# Side-chain preferences of an antibody Fv against a DUF1330 domain-containing protein

The surface covered by the binder is largely helical, with a short loop and the beginning of a strand, and it mixes exposed aliphatic side chains with polar and charged ones. It belongs to a DUF1330 domain-containing protein from Alphaproteobacteria. The binder is an antibody Fv, whose heavy chain (HC) and light chain (LC) are each numbered sequentially rather than by an antibody convention.

Target sequence: MAKGYMVVHLNVTDPEQFERYREKVPATIAKYGGRYLVRGGAMETMEGDELPPRTVMLEFDSVEQAKAWYTSPEYQEIIGLRLGASTGQAQIVEGID

Starting Fv: VH: QVQLVQSGAEVKKPGSSVKVSCKASGGSIKYLLISWVRQAPGQGLEWMGWIFPLKGKTNYAQKFQGRVIITADESSNTAYMELNSLKSEDTAVYYCAKGAFLFSFNSGSVKLLYFFIWGQGTMVTVSS VL: DIVLTQTPLSLPVSLGDQASISCRSSQSLVKIGGKVLLHWYLQKPGQSPKLLIYKVSYRFSGVPDRFSGSGSGTDFTLKISRVEAEDLGVYFCSQSSDDSPYTFGAGTKLELK

This is the structural model for those sequences.
């Protein structure tokens, strides 16, 4: 079964509030079987327009599990903290497995 | 966890207005999507609209467009629903509720999913 | 508007019975990406509605596993495997698949016979 990936590029606009989000979000990810592959690692633009500088990549057992996490009450309780402390883009992408 | 506490019951005359409050605790109203849903006595539920204060966005059901104003005040951590030109058929319990949602930074669109925290309700009676 | 038709409107039961409540949509709730945004709420006497099941089949936190939701397209079902006294009240289905407007079923009253 192909894995599901959450790929996020963020520009953090309020670092103190973002930290409160960062403290809470791992528990929600773990509850839905997700794991971090990238959590704010260094980034270099190789081609095209620069993306927002903070990259997060999560791996879930499936696209459906990634969606289940994102729309869950647990994550939705805290999503406002991220939306208020950052801008950017997020996508769920199907893996090749 | 966020809690929502609403203002007390009101009795109003036809043609007047009502403003119901919904105070949040355990979190800032700024980051919540707050919907208003009403229930006439012995009837089902009817969605009226929502506000997302963080992005300054509102959405009103077509039926209430032009009569309802939904606002939020961050300093008092309170959302408000004002319904104008009241009629007897507006007699109902009015609920505020926190919604789960999707947000698009590119389009600024908000997609409501479901309601998972509800206020206790406010009875509004419209009678001569 | 998407109309949700619930049957039955009243469901008398004895404690321990199985119960089944139907919600039928006037049009398919399947959207691009396969998401179905059909939800169930319970309103106990004198209380506000409470979320029971979201997205057809996901139980909200604290909801016992005797509650299950199923369905697709236009036909959805809520089942209670063994009714308990705390389950009595009015059950509403709701859809958020269409924004224009969000709608609810008329309710099914689960009551002791």
């Amino acid at each position: 079964m192909a894995k599901g990936y959450m790929v996020v590029h963020l520009n953090v606009t309020d670092p103190e509030q973002f930290e409160r989000y960062r403290e809470k979000v791992p528990a929600t990810i773990a509850k839905y079987g997700g794991r971090y592959l990238v959590r704010g690692g260094a980034m270099e633009t190789m081609e095209g327009d620069e993306l927002p500088p903070r990259t997060v990549m999560l791996e879930f057992d499936s696209v459906e599990q990634a969606k289940a996490w994102y729309t869950s009450p647990e994550y939705q309780e805290i999503i406002g903290l991220r939306l208020g402390a950052s801008t950017g883009q997020a996508q769920i992408v199907e893996g090749i497995d | 966890q966020v809690q929502l506490v609403q203002s007390g019951a009101e009795v109003k005359k036809p043609g007047s207005s009502v403003k119901v409050s919904c105070k949040a605790s355990g979190g800032s109203i700024k980051y919540l999507l707050i919907s208003w849903v009403r229930q006439a006595p012995g009837q089902g539920l009817e969605w009226m609209g929502w506000i997302f204060p963080l992005k300054g966005k509102t959405n009103y059901a077509q039926k209430f467009q032009g009569r309802v104003i939904i606002t939020a005040d961050e300093s008092s951590n309170t959302a408000y629903m004002e319904l104008n030109s009241l009629k007897s058929e507006d007699t109902a319990v009015y609920y505020c509720a926190k919604g789960a949602f999707l947000f698009s930074f590119n389009s600024g669109s908000v997609k409501l999913l479901y309601f998972f925290i509800w206020g206790q309700g406010t009875m509004v009676t419209v009678s001569s | 508007d998407i109309v949700l038709t619930q049957t039955p409107l009243s469901l008398p039961v004895s404690l321990g019975d199985q119960a089944s409540i139907s919600c039928r949509s006037s049009q398919s709730l399947v959207k691009i990406g396969g998401k179905v945004l059909l939800h169930w709420y319970l309103q106990k006497p004198g209380q506000s509605p409470k979320l029971l099941i979201y997205k057809v089949s996901y139980r909200f936190s604290g909801v016992p596993d005797r509650f299950s939701g199923s369905g697709s397209g236009t036909d959805f079902t809520l089942k209670i495997s063994r009714v308990e006294a705390e389950d009595l009240g009015v059950y509403f289905c709701s859809q958020s698949s269409d924004d224009s407007p969000y709608t609810f079923g008329a309710g099914t009253k689960l009551e002791l016979k």

All structures are predicted, and each effect comes from comparing computed interfaces rather than from measurement. Every variant is judged against the parent sequence, the best design up to that point.

## 1. HC F101L and LC Y54Q

When HC F101L and LC Y54Q are introduced into the starting Fv, predicted binding is weakened. In the parent sequence, HC Phe101 of CDR-H3 lies against target Ile79 and Leu83 and hydrogen-bonds through its backbone to target Gln76, while framework LC Tyr54 rests on target Pro73. The variant cannot be placed reliably. Losing aromatic surface over these nonpolar residues is a plausible cause, although either replacement could be responsible.

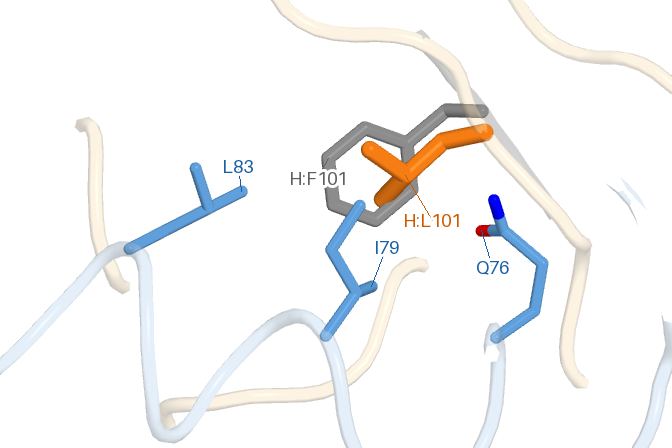
HC F101L beside target Gln76, Ile79 and Leu83, with the old side chain gray, the new one orange and target residues blue. In every panel, a dashed line is a polar contact in that particular model; the text follows the consensus of the predictions, so the two can differ.

## 2. HC Y31L

What HC Y31L produces is tighter predicted binding. The CDR-H1 tyrosine contacts target Gly80 and Leu81 and both touches and hydrogen-bonds to target Gln17. Leucine retains only Gly80 and Leu81, and LC Tyr54 gains contact with target Ser72. The bond to Gln17 thus appears dispensable, and a compact aliphatic group may fit better over the helix where glycine leaves it exposed. The replacement is carried forward.

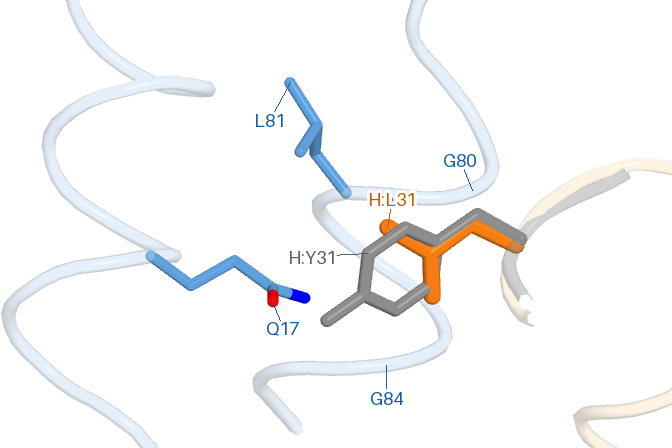
HC Y31L with target Gln17, Gly80, Leu81 and Gly84.

## 3. HC F52D and LC Y54L

HC F52D with LC Y54L is expected to weaken binding greatly. HC Phe52 of CDR-H2 only grazes target Leu83, whereas LC Tyr54 covers target Ser72 and Pro73 and here also hydrogen-bonds to target Tyr32. No dependable arrangement emerges for the variant. Aspartate brings charge near a hydrophobic residue, and leucine lacks tyrosine's ring and hydroxyl, so both may contribute.

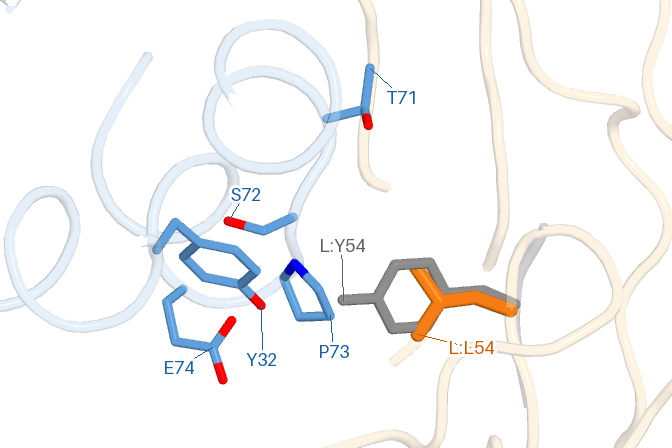
LC Y54L, superposed on the parent pose, with target Tyr32, Ser72, Pro73 and Glu74.

## 4. LC G33I and LC D98N

LC G33I and LC D98N, compared with the parent sequence, produce much tighter modelled binding. Neither original residue contacts the target consistently. LC Ile33 in CDR-L1 now lies against target Lys67, whose long methylene chain can accommodate a nonpolar partner, while LC Asn98 in CDR-L3 still makes no stable contact. LC Lys35 also gains a salt bridge to target Glu64, and LC Ser61 a hydrogen bond to target Glu74. Isoleucine offers the more direct explanation, but removing the aspartate's charge may matter too. Both replacements are retained.

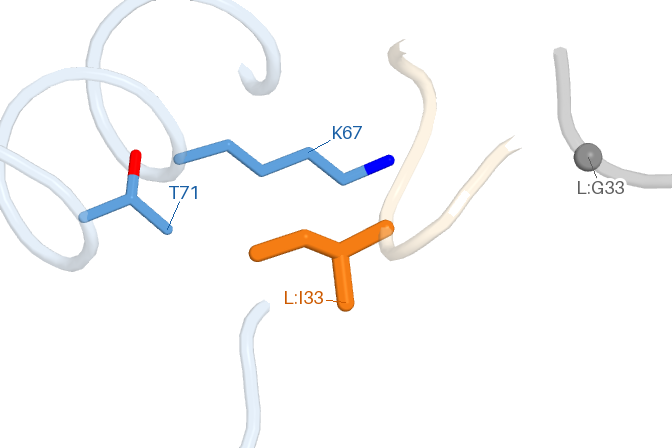
LC G33I with target Lys67 and Thr71, the earlier binder superposed on the new pose.

## 5. HC Y114N and LC G34Q

With HC Y114N and LC G34Q introduced, predicted binding falls sharply. HC Tyr114 of CDR-H3 hydrogen-bonds to the backbone of target Thr71 and rests on target Pro73, while LC Gly34 merely brushes target Lys67. The variant's position is too uncertain to assign contacts. Asparagine is probably too short to reproduce the tyrosine's interactions, though replacing glycine could also strain CDR-L1.

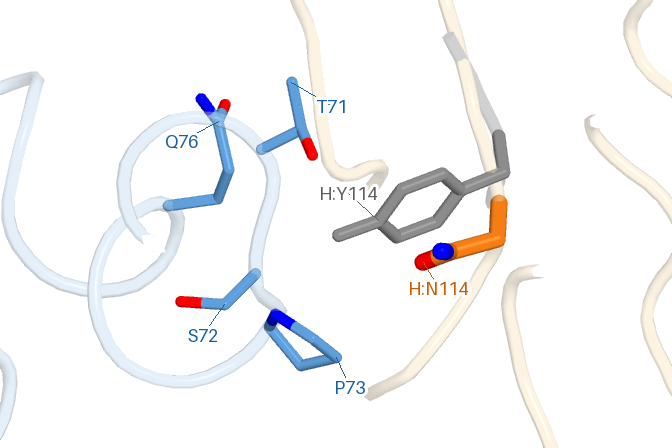
HC Y114N with target Thr71, Ser72, Pro73 and Gln76.

## 6. HC F52N and HC I117L

HC F52N and HC I117L yield weaker predicted binding. The marginal contacts of HC Phe52 with target Leu83 and HC Ile117 with target Glu77 disappear. HC Phe105 gains target Ser86, but the backbone of HC Val2 loses its hydrogen bond to Glu77. These peripheral residues may help to position their neighbours, an inference the paired replacements cannot confirm.

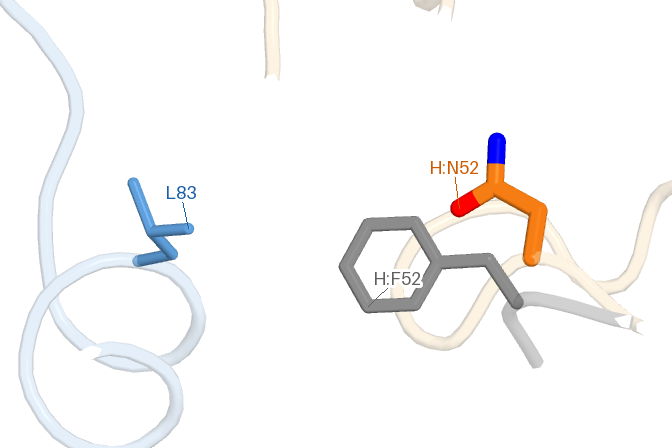
HC F52N with target Leu83.

## 7. HC F105P and HC L113K

HC F105P with HC L113K is expected to impair binding severely. In the parent CDR-H3, HC Phe105 spans target Leu83 and Thr87, and HC Leu113 lies against target Thr71. The variant has no well-defined binding mode. Proline may distort the loop, and lysine puts a charge at a formerly nonpolar contact.

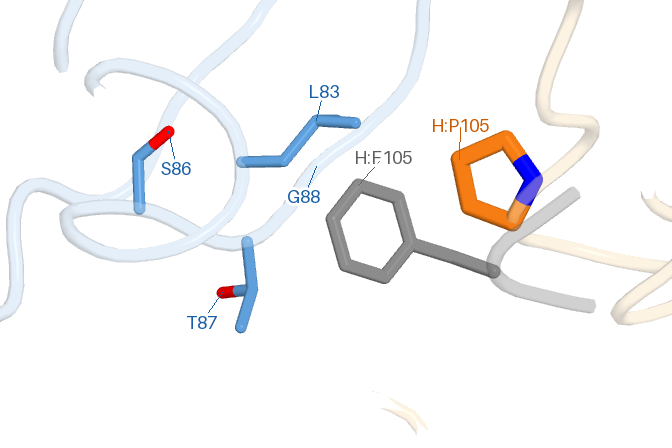
HC F105P with target Leu83, Ser86, Thr87 and Gly88.

## 8. HC F105W and HC Y114W

Relative to the parent sequence, HC F105W and HC Y114W produce far looser modelled binding. No reliable complex is obtained to compare with the contacts of HC Phe105 on target Leu83 and Thr87, or HC Tyr114 on target Thr71 and Pro73. Keeping both positions aromatic is evidently insufficient. The larger indoles may crowd the interface, and tryptophan lacks the hydroxyl with which tyrosine can bond to a backbone.

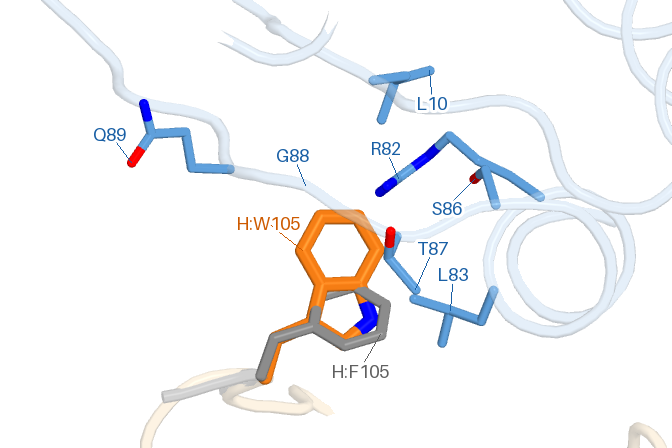
HC F105W with target Leu83, Ser86, Thr87 and neighbouring residues.

## 9. HC L102Y

When HC L102Y is introduced, predicted binding is essentially unchanged. Both side chains at this CDR-H3 position rest on target Tyr70, and LC Lys55 gains some packing against target Thr71. The site seems to have room for a ring without rewarding it, and the parent sequence keeps leucine.

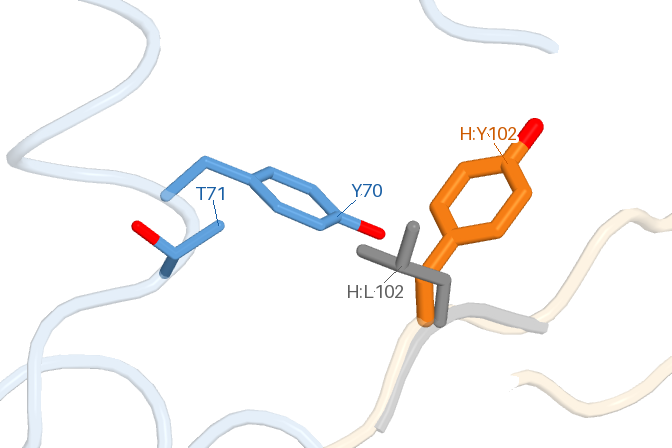
HC L102Y with target Tyr70 and Thr71.

## 10. HC L54F and HC Y114H

What HC L54F and HC Y114H produce is much weaker predicted binding. HC Leu54 of CDR-H2 sits against target Leu83 and Gly84, where phenylalanine may be too bulky. Histidine may fall short of the target Thr71 backbone that HC Tyr114 reaches. The variant's placement is unreliable, leaving both explanations open. Every variant lacking HC Tyr114 so far fares badly, although each carries another replacement.

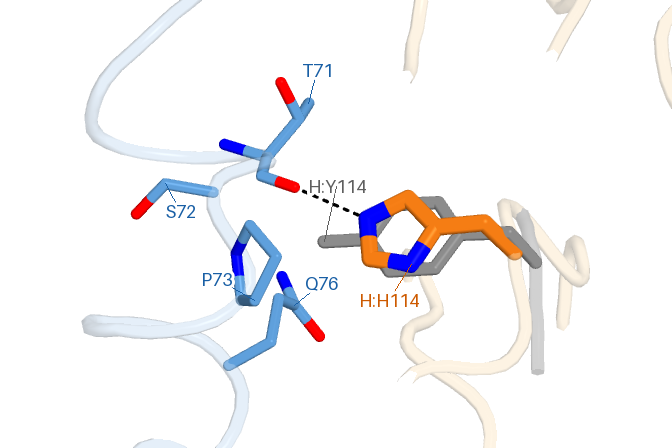
HC Y114H with target Thr71, Ser72, Pro73 and Gln76.

## 11. LC K35L and LC K55H

LC K35L with LC K55H is expected to improve binding. At LC position 35, a salt bridge to target Glu64 gives way to a glancing contact with target Thr71. In CDR-L2, LC His55 packs against Thr71 in place of the lysine's hydrogen bond. LC Ile33 meanwhile exchanges its packing on target Lys67 for a hydrogen bond from its own backbone. Exposed salt bridges often contribute little, and less positive charge near Lys67 may help, but neither replacement can be credited alone. Both enter the parent sequence.

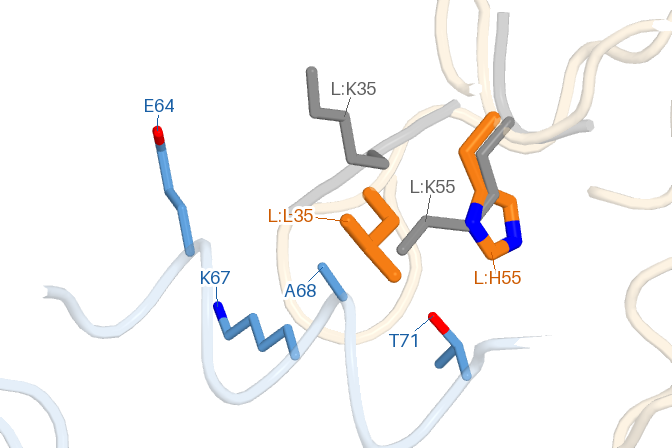
LC K55H and LC K35L with target Glu64, Lys67, Ala68 and Thr71.

## 12. HC F52Y and HC L102Q

HC F52Y and HC L102Q, set against the new parent sequence, give looser modelled binding. HC Tyr52 still grazes target Leu83, and HC Gln102 still lies on target Tyr70. LC Leu35 settles against target Thr71, while HC Lys98 loses a hydrogen bond to the target Glu77 backbone. The contacts explain little, although added polarity at either site may carry a desolvation cost.

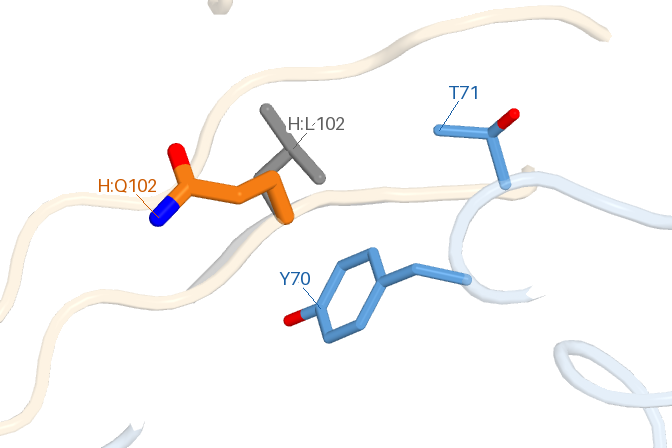
HC L102Q with target Tyr70 and Thr71.

## 13. HC A100S and LC Y58W

When HC A100S and LC Y58W are introduced, predicted binding is reduced. HC Ser100 preserves alanine's contact with target Gln76 and adds a hydrogen bond, and LC Trp58 extends tyrosine's coverage from target Ala68 to Lys67. LC His55 also bonds to target Thr71. However, HC Lys98 shifts its hydrogen bond from the backbone of target Glu77 to that of Gln76, and LC Ser61 switches from target Glu74 to Lys31. The added contacts may come at the price of a less favourable overall fit.

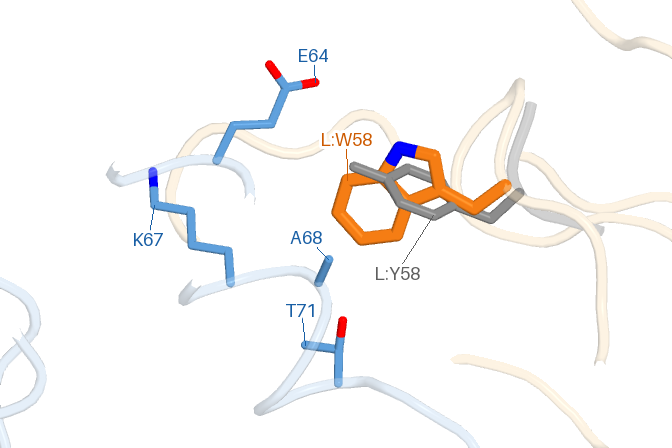
LC Y58W with target Glu64, Lys67, Ala68 and Thr71.

## 14. HC F105E and LC H55K

HC F105E and LC H55K leave predicted binding much as it is. HC Glu105 keeps the contact with target Thr87 but loses Leu83, and the restored LC Lys55 both touches and hydrogen-bonds to target Thr71. HC Lys98 loses its bond to the target Glu77 backbone. Unless the effects cancel, HC position 105 does not require a ring, and histidine has little advantage at LC position 55. Neither replacement is kept.

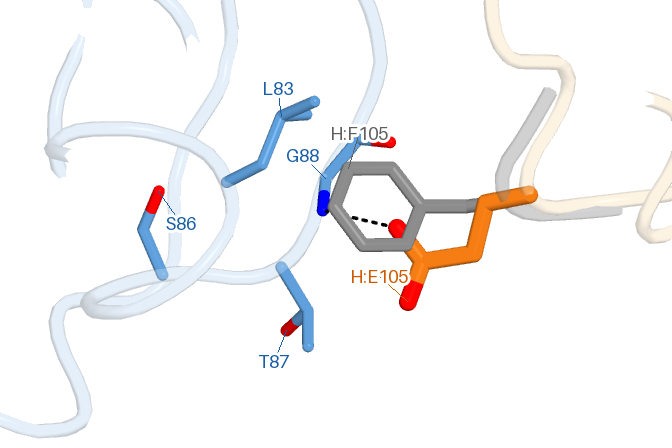
HC F105E with target Leu83, Ser86, Thr87 and Gly88.

## 15. HC I117V

HC I117V is expected to leave binding about the same. The shorter valine gives up isoleucine's faint contact with target Glu77, and HC Lys98 again loses its bond to that residue's backbone. Neither interaction therefore seems important, and the parent sequence stands.

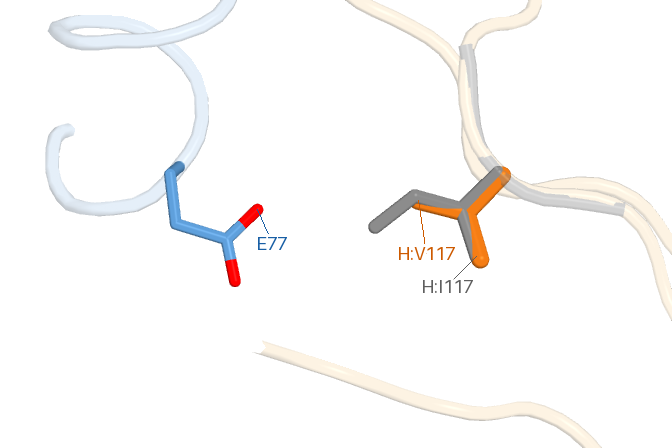
HC I117V with target Glu77.

## The resulting design and the preferences of the target

The best design is variant 11, which combines HC Y31L with LC G33I, K35L, K55H and D98N. Its interface is confidently modelled, and its predicted binding is far stronger than that of the starting Fv.

Final Fv: VH: QVQLVQSGAEVKKPGSSVKVSCKASGGSIKLLLISWVRQAPGQGLEWMGWIFPLKGKTNYAQKFQGRVIITADESSNTAYMELNSLKSEDTAVYYCAKGAFLFSFNSGSVKLLYFFIWGQGTMVTVSS VL: DIVLTQTPLSLPVSLGDQASISCRSSQSLVKIIGLVLLHWYLQKPGQSPKLLIYHVSYRFSGVPDRFSGSGSGTDFTLKISRVEAEDLGVYFCSQSSNDSPYTFGAGTKLELK

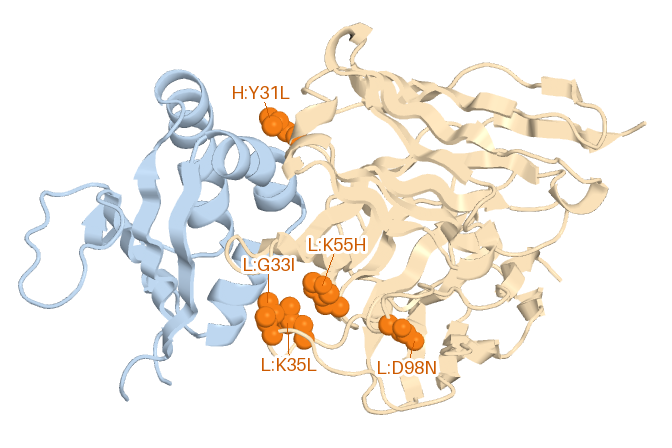
The whole final complex, with the target pale blue, the binder pale orange and side chains that differ from the start as orange spheres.

The predictions favour an aromatic and aliphatic core. HC Tyr114, HC Phe116, LC Tyr54 and LC Phe60 surround target Pro73, while HC Leu54, Phe101, Phe103 and Phe105 cover target Leu83. HC Lys98 pairs with target Glu77, and LC Ser61 bonds to target Glu74. At the margins, the models prefer leucine at HC 31 over target Gly80 and Leu81 and, as parts of paired changes, isoleucine at LC 33 and uncharged residues at LC 35 and 98.

Tyrosine at HC 102, valine at HC 117, and glutamate at HC 105 together with lysine at LC 55 appear tolerated. The predictions argue against replacing HC Tyr114, LC Tyr54 or HC Phe52, and against proline or tryptophan at HC 105, though all this evidence comes from paired replacements. They favour close nonpolar fit over simply adding bulk or hydrogen bonds.